The target was a helix-turn-helix transcriptional regulator from Burkholderiaceae.

Target sequence: MVRNKIEEAVAALRPKAAAQYLGMGESTLWRLAKDNPNFPKGRKITARMTVFIRAELDEYLASLSRAAA

Starting minibinder: SKEAIRELDKGKEEFVLAVQKRDLDALFSIMYRIMAKAVSQGISADMFRELRGLVSNAAKQGDQRELEIFAAAFYLEVQSVIEELERRLRQ

Modelled complex:
């Protein structure tokens, strides 16, 4: 059974969880990571694992709040 | 097996506590036990071996930020293995 996991203490999130954290779809996450220089690109931990650093996602959200102000 | 899934889930919880307590001896002991159980269930050790190396290097360098990132990655891999074993039980 797949469930949304709230792993608030972890420093890194898988792409699907990172997308959920930002309130978007995973395809949108990857498009922004590729095309938007202000969006976190993800970190390739191994050849088969890329994660998004929670602190970088938080900084991205903070940048959106500043721009809206 | 169901037994292996329970042991991996228990190990995952112990791993989180070891990270929070910054208990490196416990951390590496728990990683070893998790890797051994996963291999016993036919899971490749390659990913775990790579992640353990990253955790070990961060610990040796005293790089707490990297240690937390790589420990999170190890945790996520354990979750993936548990989910895979659960899928195998349903087939």
């Amino acid at each position: 059974m797949v469930r949304n996991k709230i792993e608030e203490a972890v420093a890194a999130l898988r792409p699907k969880a990172a997308a959920q954290y930002l309130g978007m779809g995973e395809s949108t996450l990857w498009r922004l990571a590729k095309d938007n220089p202000n969006f976190p690109k993800g970190r390739k931990i191994t050849a088969r694992m890329t994660v998004f650093i929670r602190a970088e996602l938080d900084e991205y959200l903070a940048s959106l709040s500043r721009a809206a102000a | 097996s169901k037994e292996a899934i329970r042991e991996l889930d228990k190990g995952k919880e112990e791993f989180v506590l070891a990270v929070q307590k910054r208990d490196l001896d416990a951390l590496f002991s728990i990683m070893y036990r998790i890797m051994a159980k996963a291999v016993s269930q036919g899971i490749s050790a390659d990913m775990f071996r790579e992640l353990r190396g990253l955790v070990s290097n961060a610990a040796k360098q005293g790089d707490q930020r990297e240690l937390e990132i790589f420990a999170a990655a190890f945790y996520l891999e354990v979750q993936s293995v548990i989910e895979e074993l659960e899928r195998r039980l349903r087939q």

All structures and outcomes described here were computed, and none was confirmed by experiment.

## Design 1: M47E

Binder M47, on helix 3, rested against target T46 and R48. Changing it to glutamate was predicted to be helpful, so this design became the template, the best so far and the base for further mutations. E47 left R48 but stayed against T46 and hydrogen-bonded to it, suggesting that a polar partner suited the threonine hydroxyl.

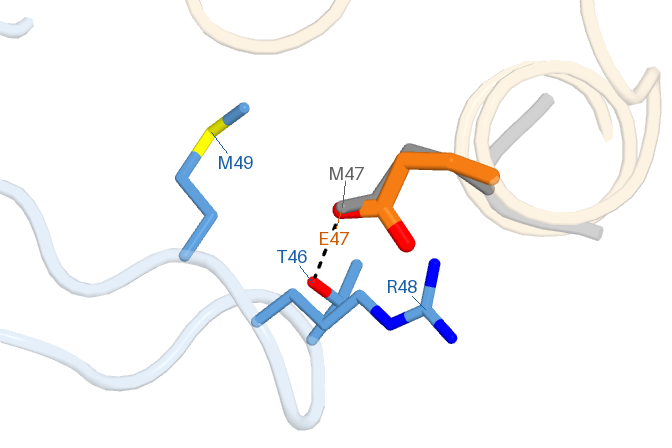
M47E near target T46, R48 and M49, with the old side chain gray, the new one orange and target residues blue. Dashes in these pictures mark polar contacts in a single prediction; the text counts only contacts that most of the models share.

## Design 2: E77P

On helix 4, binder E77 only grazed target R14 and M49. Proline came out far behind in the prediction and was dropped. P77 leaned on M49, but binder L76 lost its backbone hydrogen bond to R14, and binder E47 its packing on target T46. Proline lacks an amide hydrogen and probably distorted the helix.

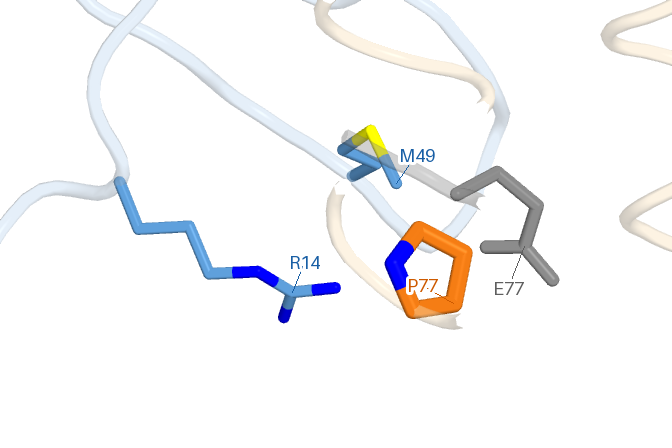
E77P beside target R14 and M49.

## Design 3: E13D and E66Y

Binder E13, on helix 1, had no lasting target contact, while E66 on helix 4 formed a salt bridge with target R43. The pair was predicted to be harmful, and the template stood. D13 gained a salt bridge to target R3, but Y66 found no partner and binder F70 left R43. Losing both holds on that arginine may have outweighed the gain.

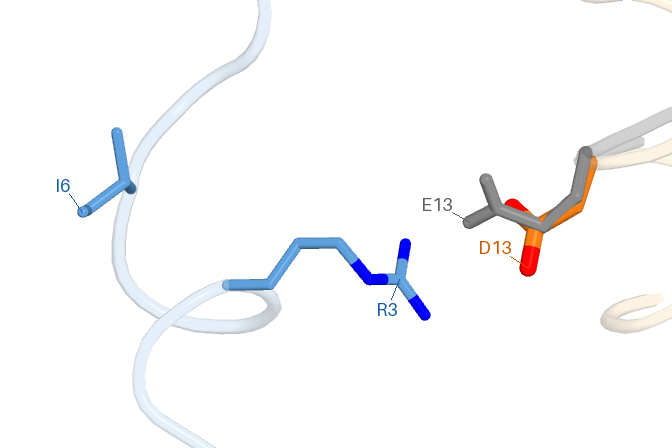
E13D with target R3 and I6.

## Design 4: E50D and I69Q

Binder E50 on helix 3 lay against target T46, and I69 on helix 4 against target I53. This design fell far behind in the prediction and was discarded. It could not be placed reliably on the target, perhaps because aspartate was too short or glutamine too polar for its hydrophobic neighbor.

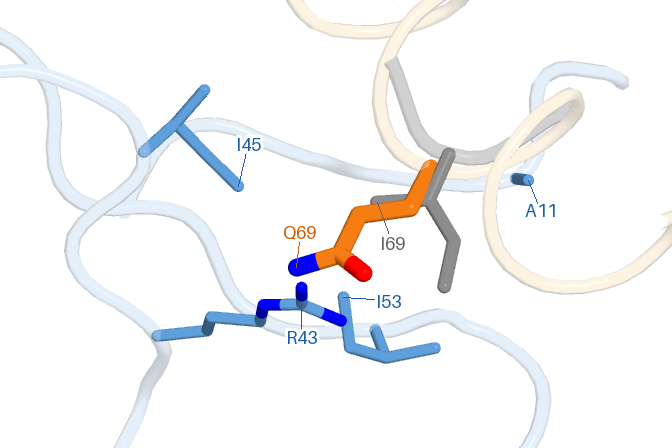
I69Q laid onto the template's pose, with target A11, R43, I45 and I53.

## Design 5: E47Y and L54N

Along binder helix 3, E47 hydrogen-bonded to target T46 and L54 touched target I45. The mutations were predicted to be very harmful and were not kept. Y47 switched to target R48, N54 bonded to the backbone of I45, and binder F70 lost target R43. The new hydrogen bonds apparently could not replace the contacts given up along the target strand.

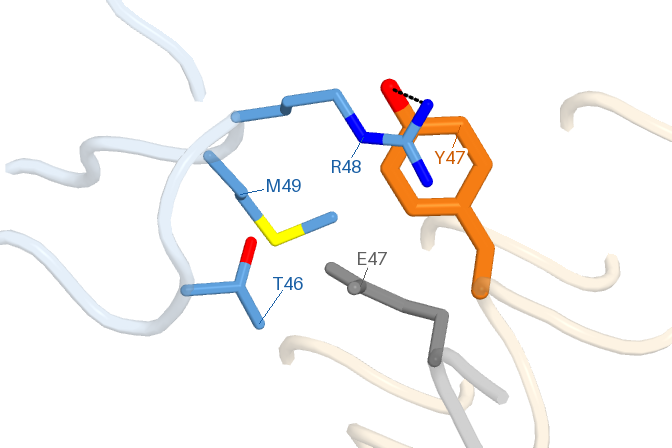
E47Y near target T46, R48 and M49.

## Design 6: L51F, A73Y and Q79D

Binder L51 on helix 3 sat against target T46. On helix 4, A73 brushed target I45 and M49, and Q79 had no steady partner. The template stayed far ahead of this design in the prediction. No dependable binding arrangement emerged, possibly because two added aromatic rings crowded the interface.

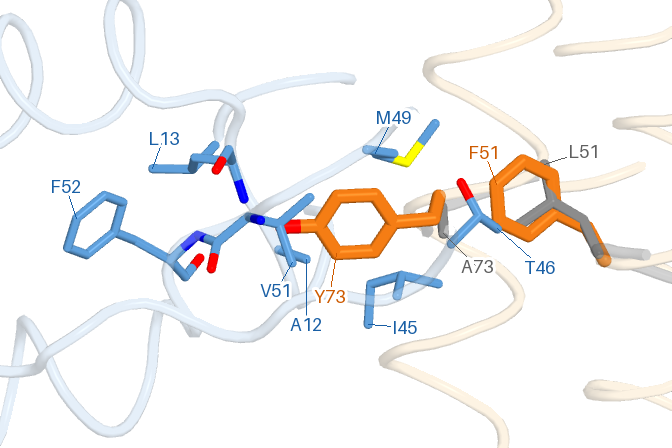
A73Y and L51F laid onto the template's pose, with target A12, L13, I45, T46, M49, V51 and F52.

## Design 7: A73E and L76K

Binder A73 lay near target I45 and M49, while L76, a turn further along, packed against target L13 and R14 and made a backbone hydrogen bond to R14. Predicted to be strongly harmful, both mutations were dropped. The binder's position became uncertain, plausibly because burying charges among hydrophobic side chains is costly.

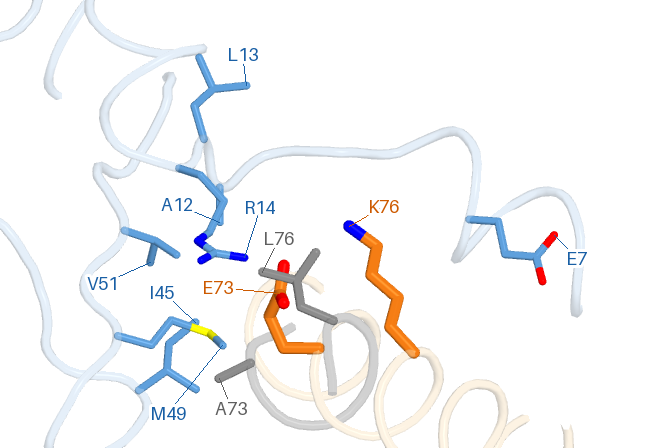
L76K and A73E with target E7, A12, L13, R14, I45, M49 and V51.

## Design 8: E3Q, F70H and A72G

Binder E3 on helix 1 made no steady contact. On helix 4, F70 covered target R43 and I45, and A72 met target V10 and A12. This design came out ahead in the prediction and became the template.

H70 kept I45 and hydrogen-bonded to R43, G72 only skimmed its old partners, binder L76 gained A12, and Q3 stayed free. Histidine may have suited this mixed surface by offering both a ring and a polar nitrogen, and glycine may have let the target loop settle nearer L76. The contributions could not be separated.

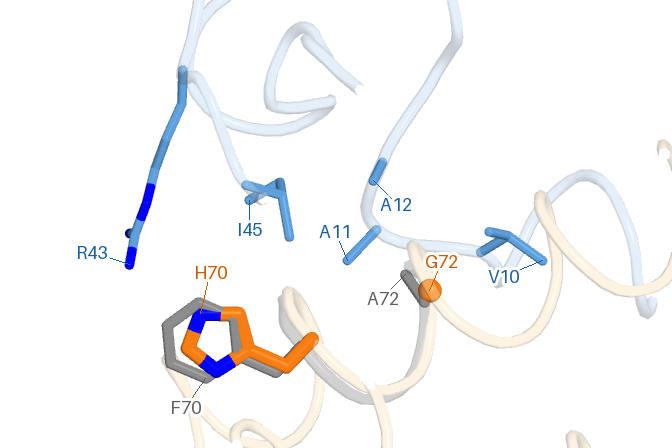
F70H and A72G with target V10, A11, A12, R43 and I45.

## Design 9: E13T and L76Y

Binder E13 now formed a salt bridge with target R3 and touched target I6, while L76 nestled against target A12, L13 and R14. The prediction put this pair far behind, leaving the template unchanged. T13 lost its partners and Y76 lost A12. Binder E83 gained a salt bridge to R14, but hydrogen bonds from binder H70 to target R43 and binder S80 to R14 disappeared. The bulkier tyrosine may have displaced helix 4.

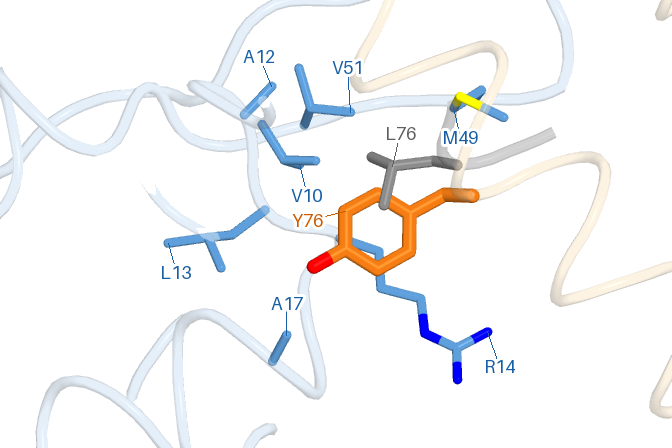
L76Y among target V10, A12, L13, R14, A17, M49 and V51.

## Design 10: V16F, E47Y and L76Y

Binder V16 on helix 1 touched target I6, E47 bonded to target T46, and L76 held the target loop from A12 to R14. Together the mutations were predicted to be very harmful, and none was retained.

F16 added target A9 and V10, and Y47 added target R48. Y76 reached target E7 and bonded to the backbone of A12 instead of R14. However, binder L51 lost T46, H70 lost its bond to target R43, and A73 slid from target I45 to M49. The large rings probably won their contacts at the expense of the overall fit.

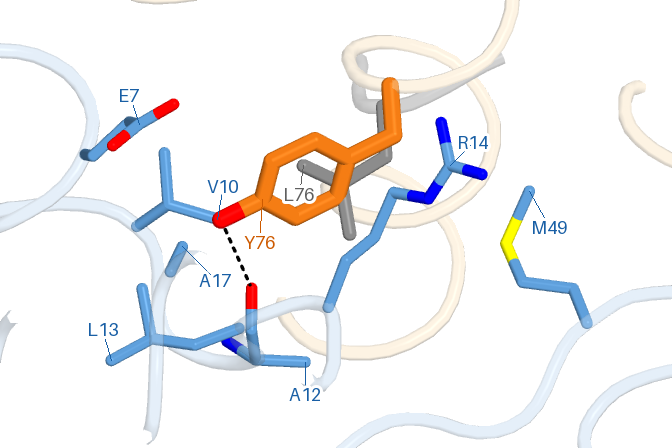
L76Y with target E7, V10, A12, L13, R14, A17 and M49.

## Design 11: K12R and Y75F

Binder K12 on helix 1 lay near the like-charged target R3, and Y75 on helix 4 rested on target I6 and V10. These conservative mutations came out behind in the prediction and were set aside. R12 grazed I6, while F75 kept both partners and added target E7. The contacts did not explain the setback.

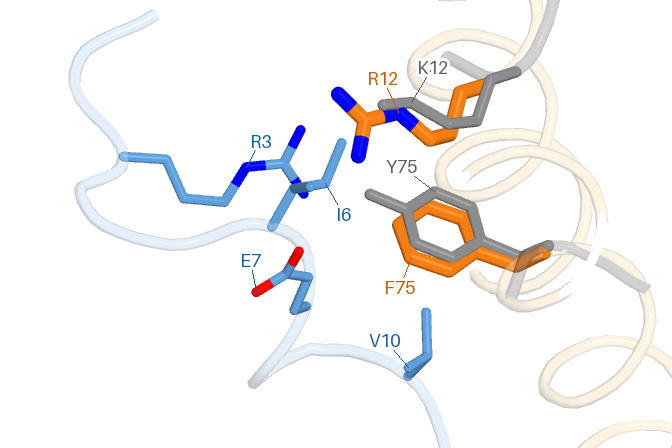
Y75F and K12R with target R3, I6, E7 and V10.

## Design 12: K2R and F15L

Neither K2 nor F15, both on binder helix 1, had a steady target contact. The mutations were predicted to be helpful, and both entered the template. R2 and L15 also stayed off the target, but binder L17 now met target I6. A small shift of helix 1 could have been responsible.

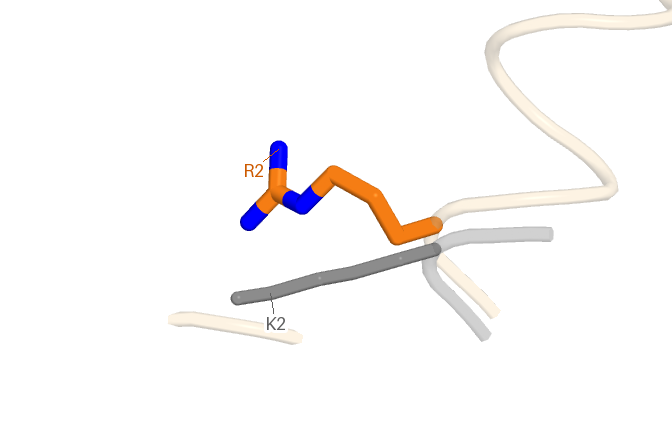
K2R, with no target residue close enough to draw.

## Design 13: V16I, Q20Y and H70W

On binder helix 1, V16 touched target I6 and Q20 skimmed target A9, while H70 on helix 4 engaged target R43 and I45. The design landed far behind in the prediction and was dropped. I16 added target V10, and Y20 had no partner. W70 kept I45 but not the bond to R43, and binder E66 lost its salt bridge too. Tryptophan may have been too large beside that arginine.

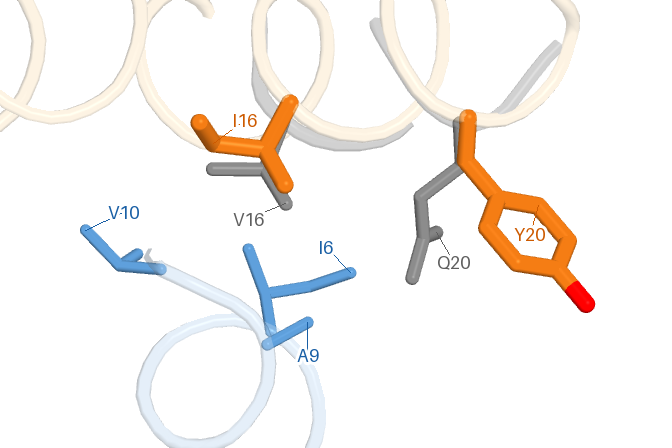
V16I and Q20Y with target I6, A9 and V10.

## Design 14: L17I, L54F and H70W

Binder L17 lay against target I6, L54 grazed target I45, and H70 held target R43 and I45. This combination was predicted to be severely harmful, so the template remained. No reliable placement was found. Enlarging two side chains beside I45 may have overcrowded the strand.

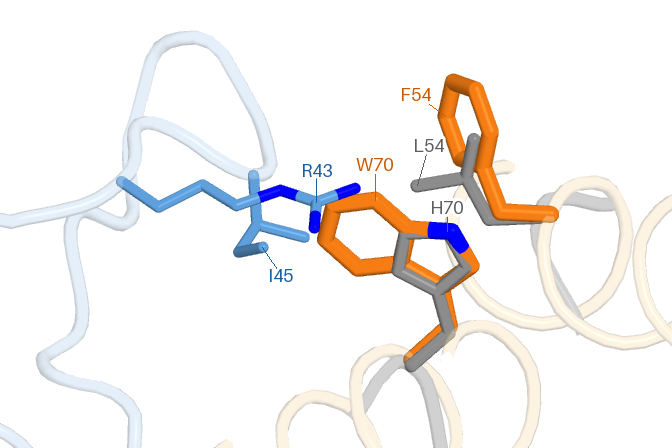
H70W and L54F laid onto the template's pose, with target R43 and I45.

## Design 15: E13W, E68M and Y75L

Binder E13 touched target I6, E68 on helix 4 brushed target A11, and Y75 covered target V10. In the prediction the design finished far behind, and it was not kept. W13 moved to target K5, M68 remained marginal and L75 lost contact. Binder L54 gained target I45, but L17 lost I6, L76 lost target L13, and R65 approached the like-charged target R43. Leucine possibly lacked the reach of the ring it replaced, though W13 could also have disturbed the fit.

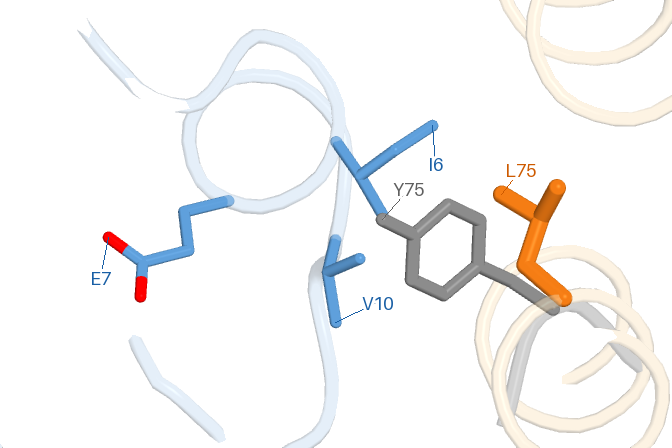
Y75L with target I6, E7 and V10.

## Design 16: E47Q and E66K

Binder E47 hydrogen-bonded to target T46, and E66 paired with target R43. The mutations were predicted to be harmless but brought no clear gain, so the template stood. Q47 preserved the T46 contacts, K66 had no partner, and binder A73 lost target I45. This suggested that position 47 needed hydrogen bonding more than charge, and that the salt bridge was dispensable while binder H70 held R43.

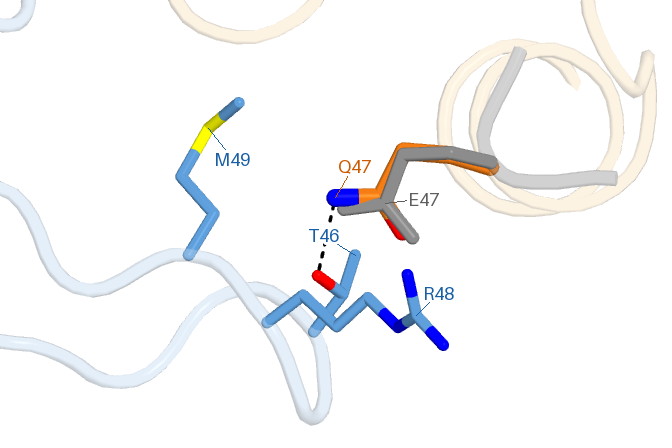
E47Q near target T46, R48 and M49.

## Design 17: E13N and I69G

Binder E13 rested on target I6, and I69 on target I53. The pair came out far behind in the prediction and was rejected. The binder had no well-defined position, plausibly because glycine removed a hydrophobic contact and loosened helix 4, although N13 may have contributed.

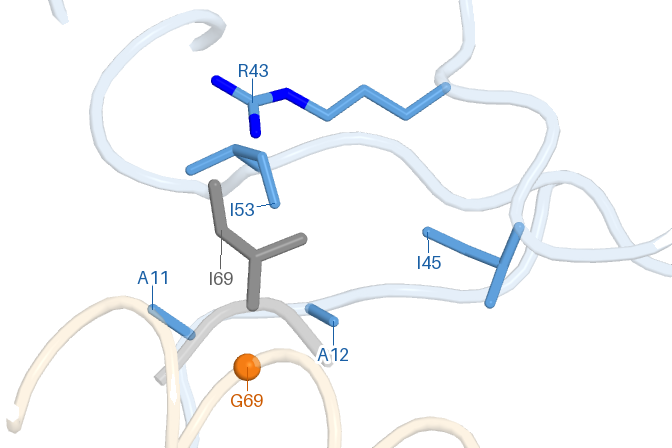
I69G with target A11, A12, R43, I45 and I53.

## The overall best and what the target favored

Design 12 was the best, far ahead of the start in the prediction and with a confidently modelled interface. It carried K2R, E3Q, F15L, M47E, F70H and A72G.

Final sequence: SRQAIRELDKGKEELVLAVQKRDLDALFSIMYRIMAKAVSQGISADEFRELRGLVSNAAKQGDQRELEIHAGAFYLEVQSVIEELERRLRQ

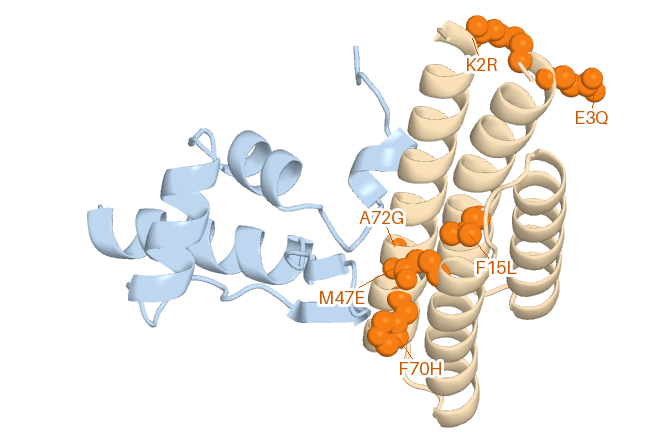
The final complex, with the target pale blue, the binder pale orange and side chains that differ from the start as orange spheres.

The predictions favored an interface carried mainly by binder helix 4. It placed aliphatic I69 on target I53 and L76 on the target's A12 to R14 loop, small A73 on target I45, and aromatic Y75 on target V10. Binder H70 combined packing on I45 with a hydrogen bond to target R43. Binder S80 bonded to R14, and R65 and E66 formed salt bridges with target E56 and R43 respectively, though the latter appeared optional. Helix 3 surrounded target T46 with E50, L51 and a hydrogen-bonding glutamate or glutamine at 47, while helix 1 covered target I6 with E13, V16 and L17.

The predictions disfavored proline at binder position 77. They also went against designs with bulkier rings at 47, 51, 54, 70, 73 or 76, charges at 73 and 76, glutamine or glycine at 69, or a replacement for Y75, although those mutations were only tried in combination. Preserving the close fit around target R43, T46 and the A12 to R14 loop generally fared better than adding contacts with larger side chains.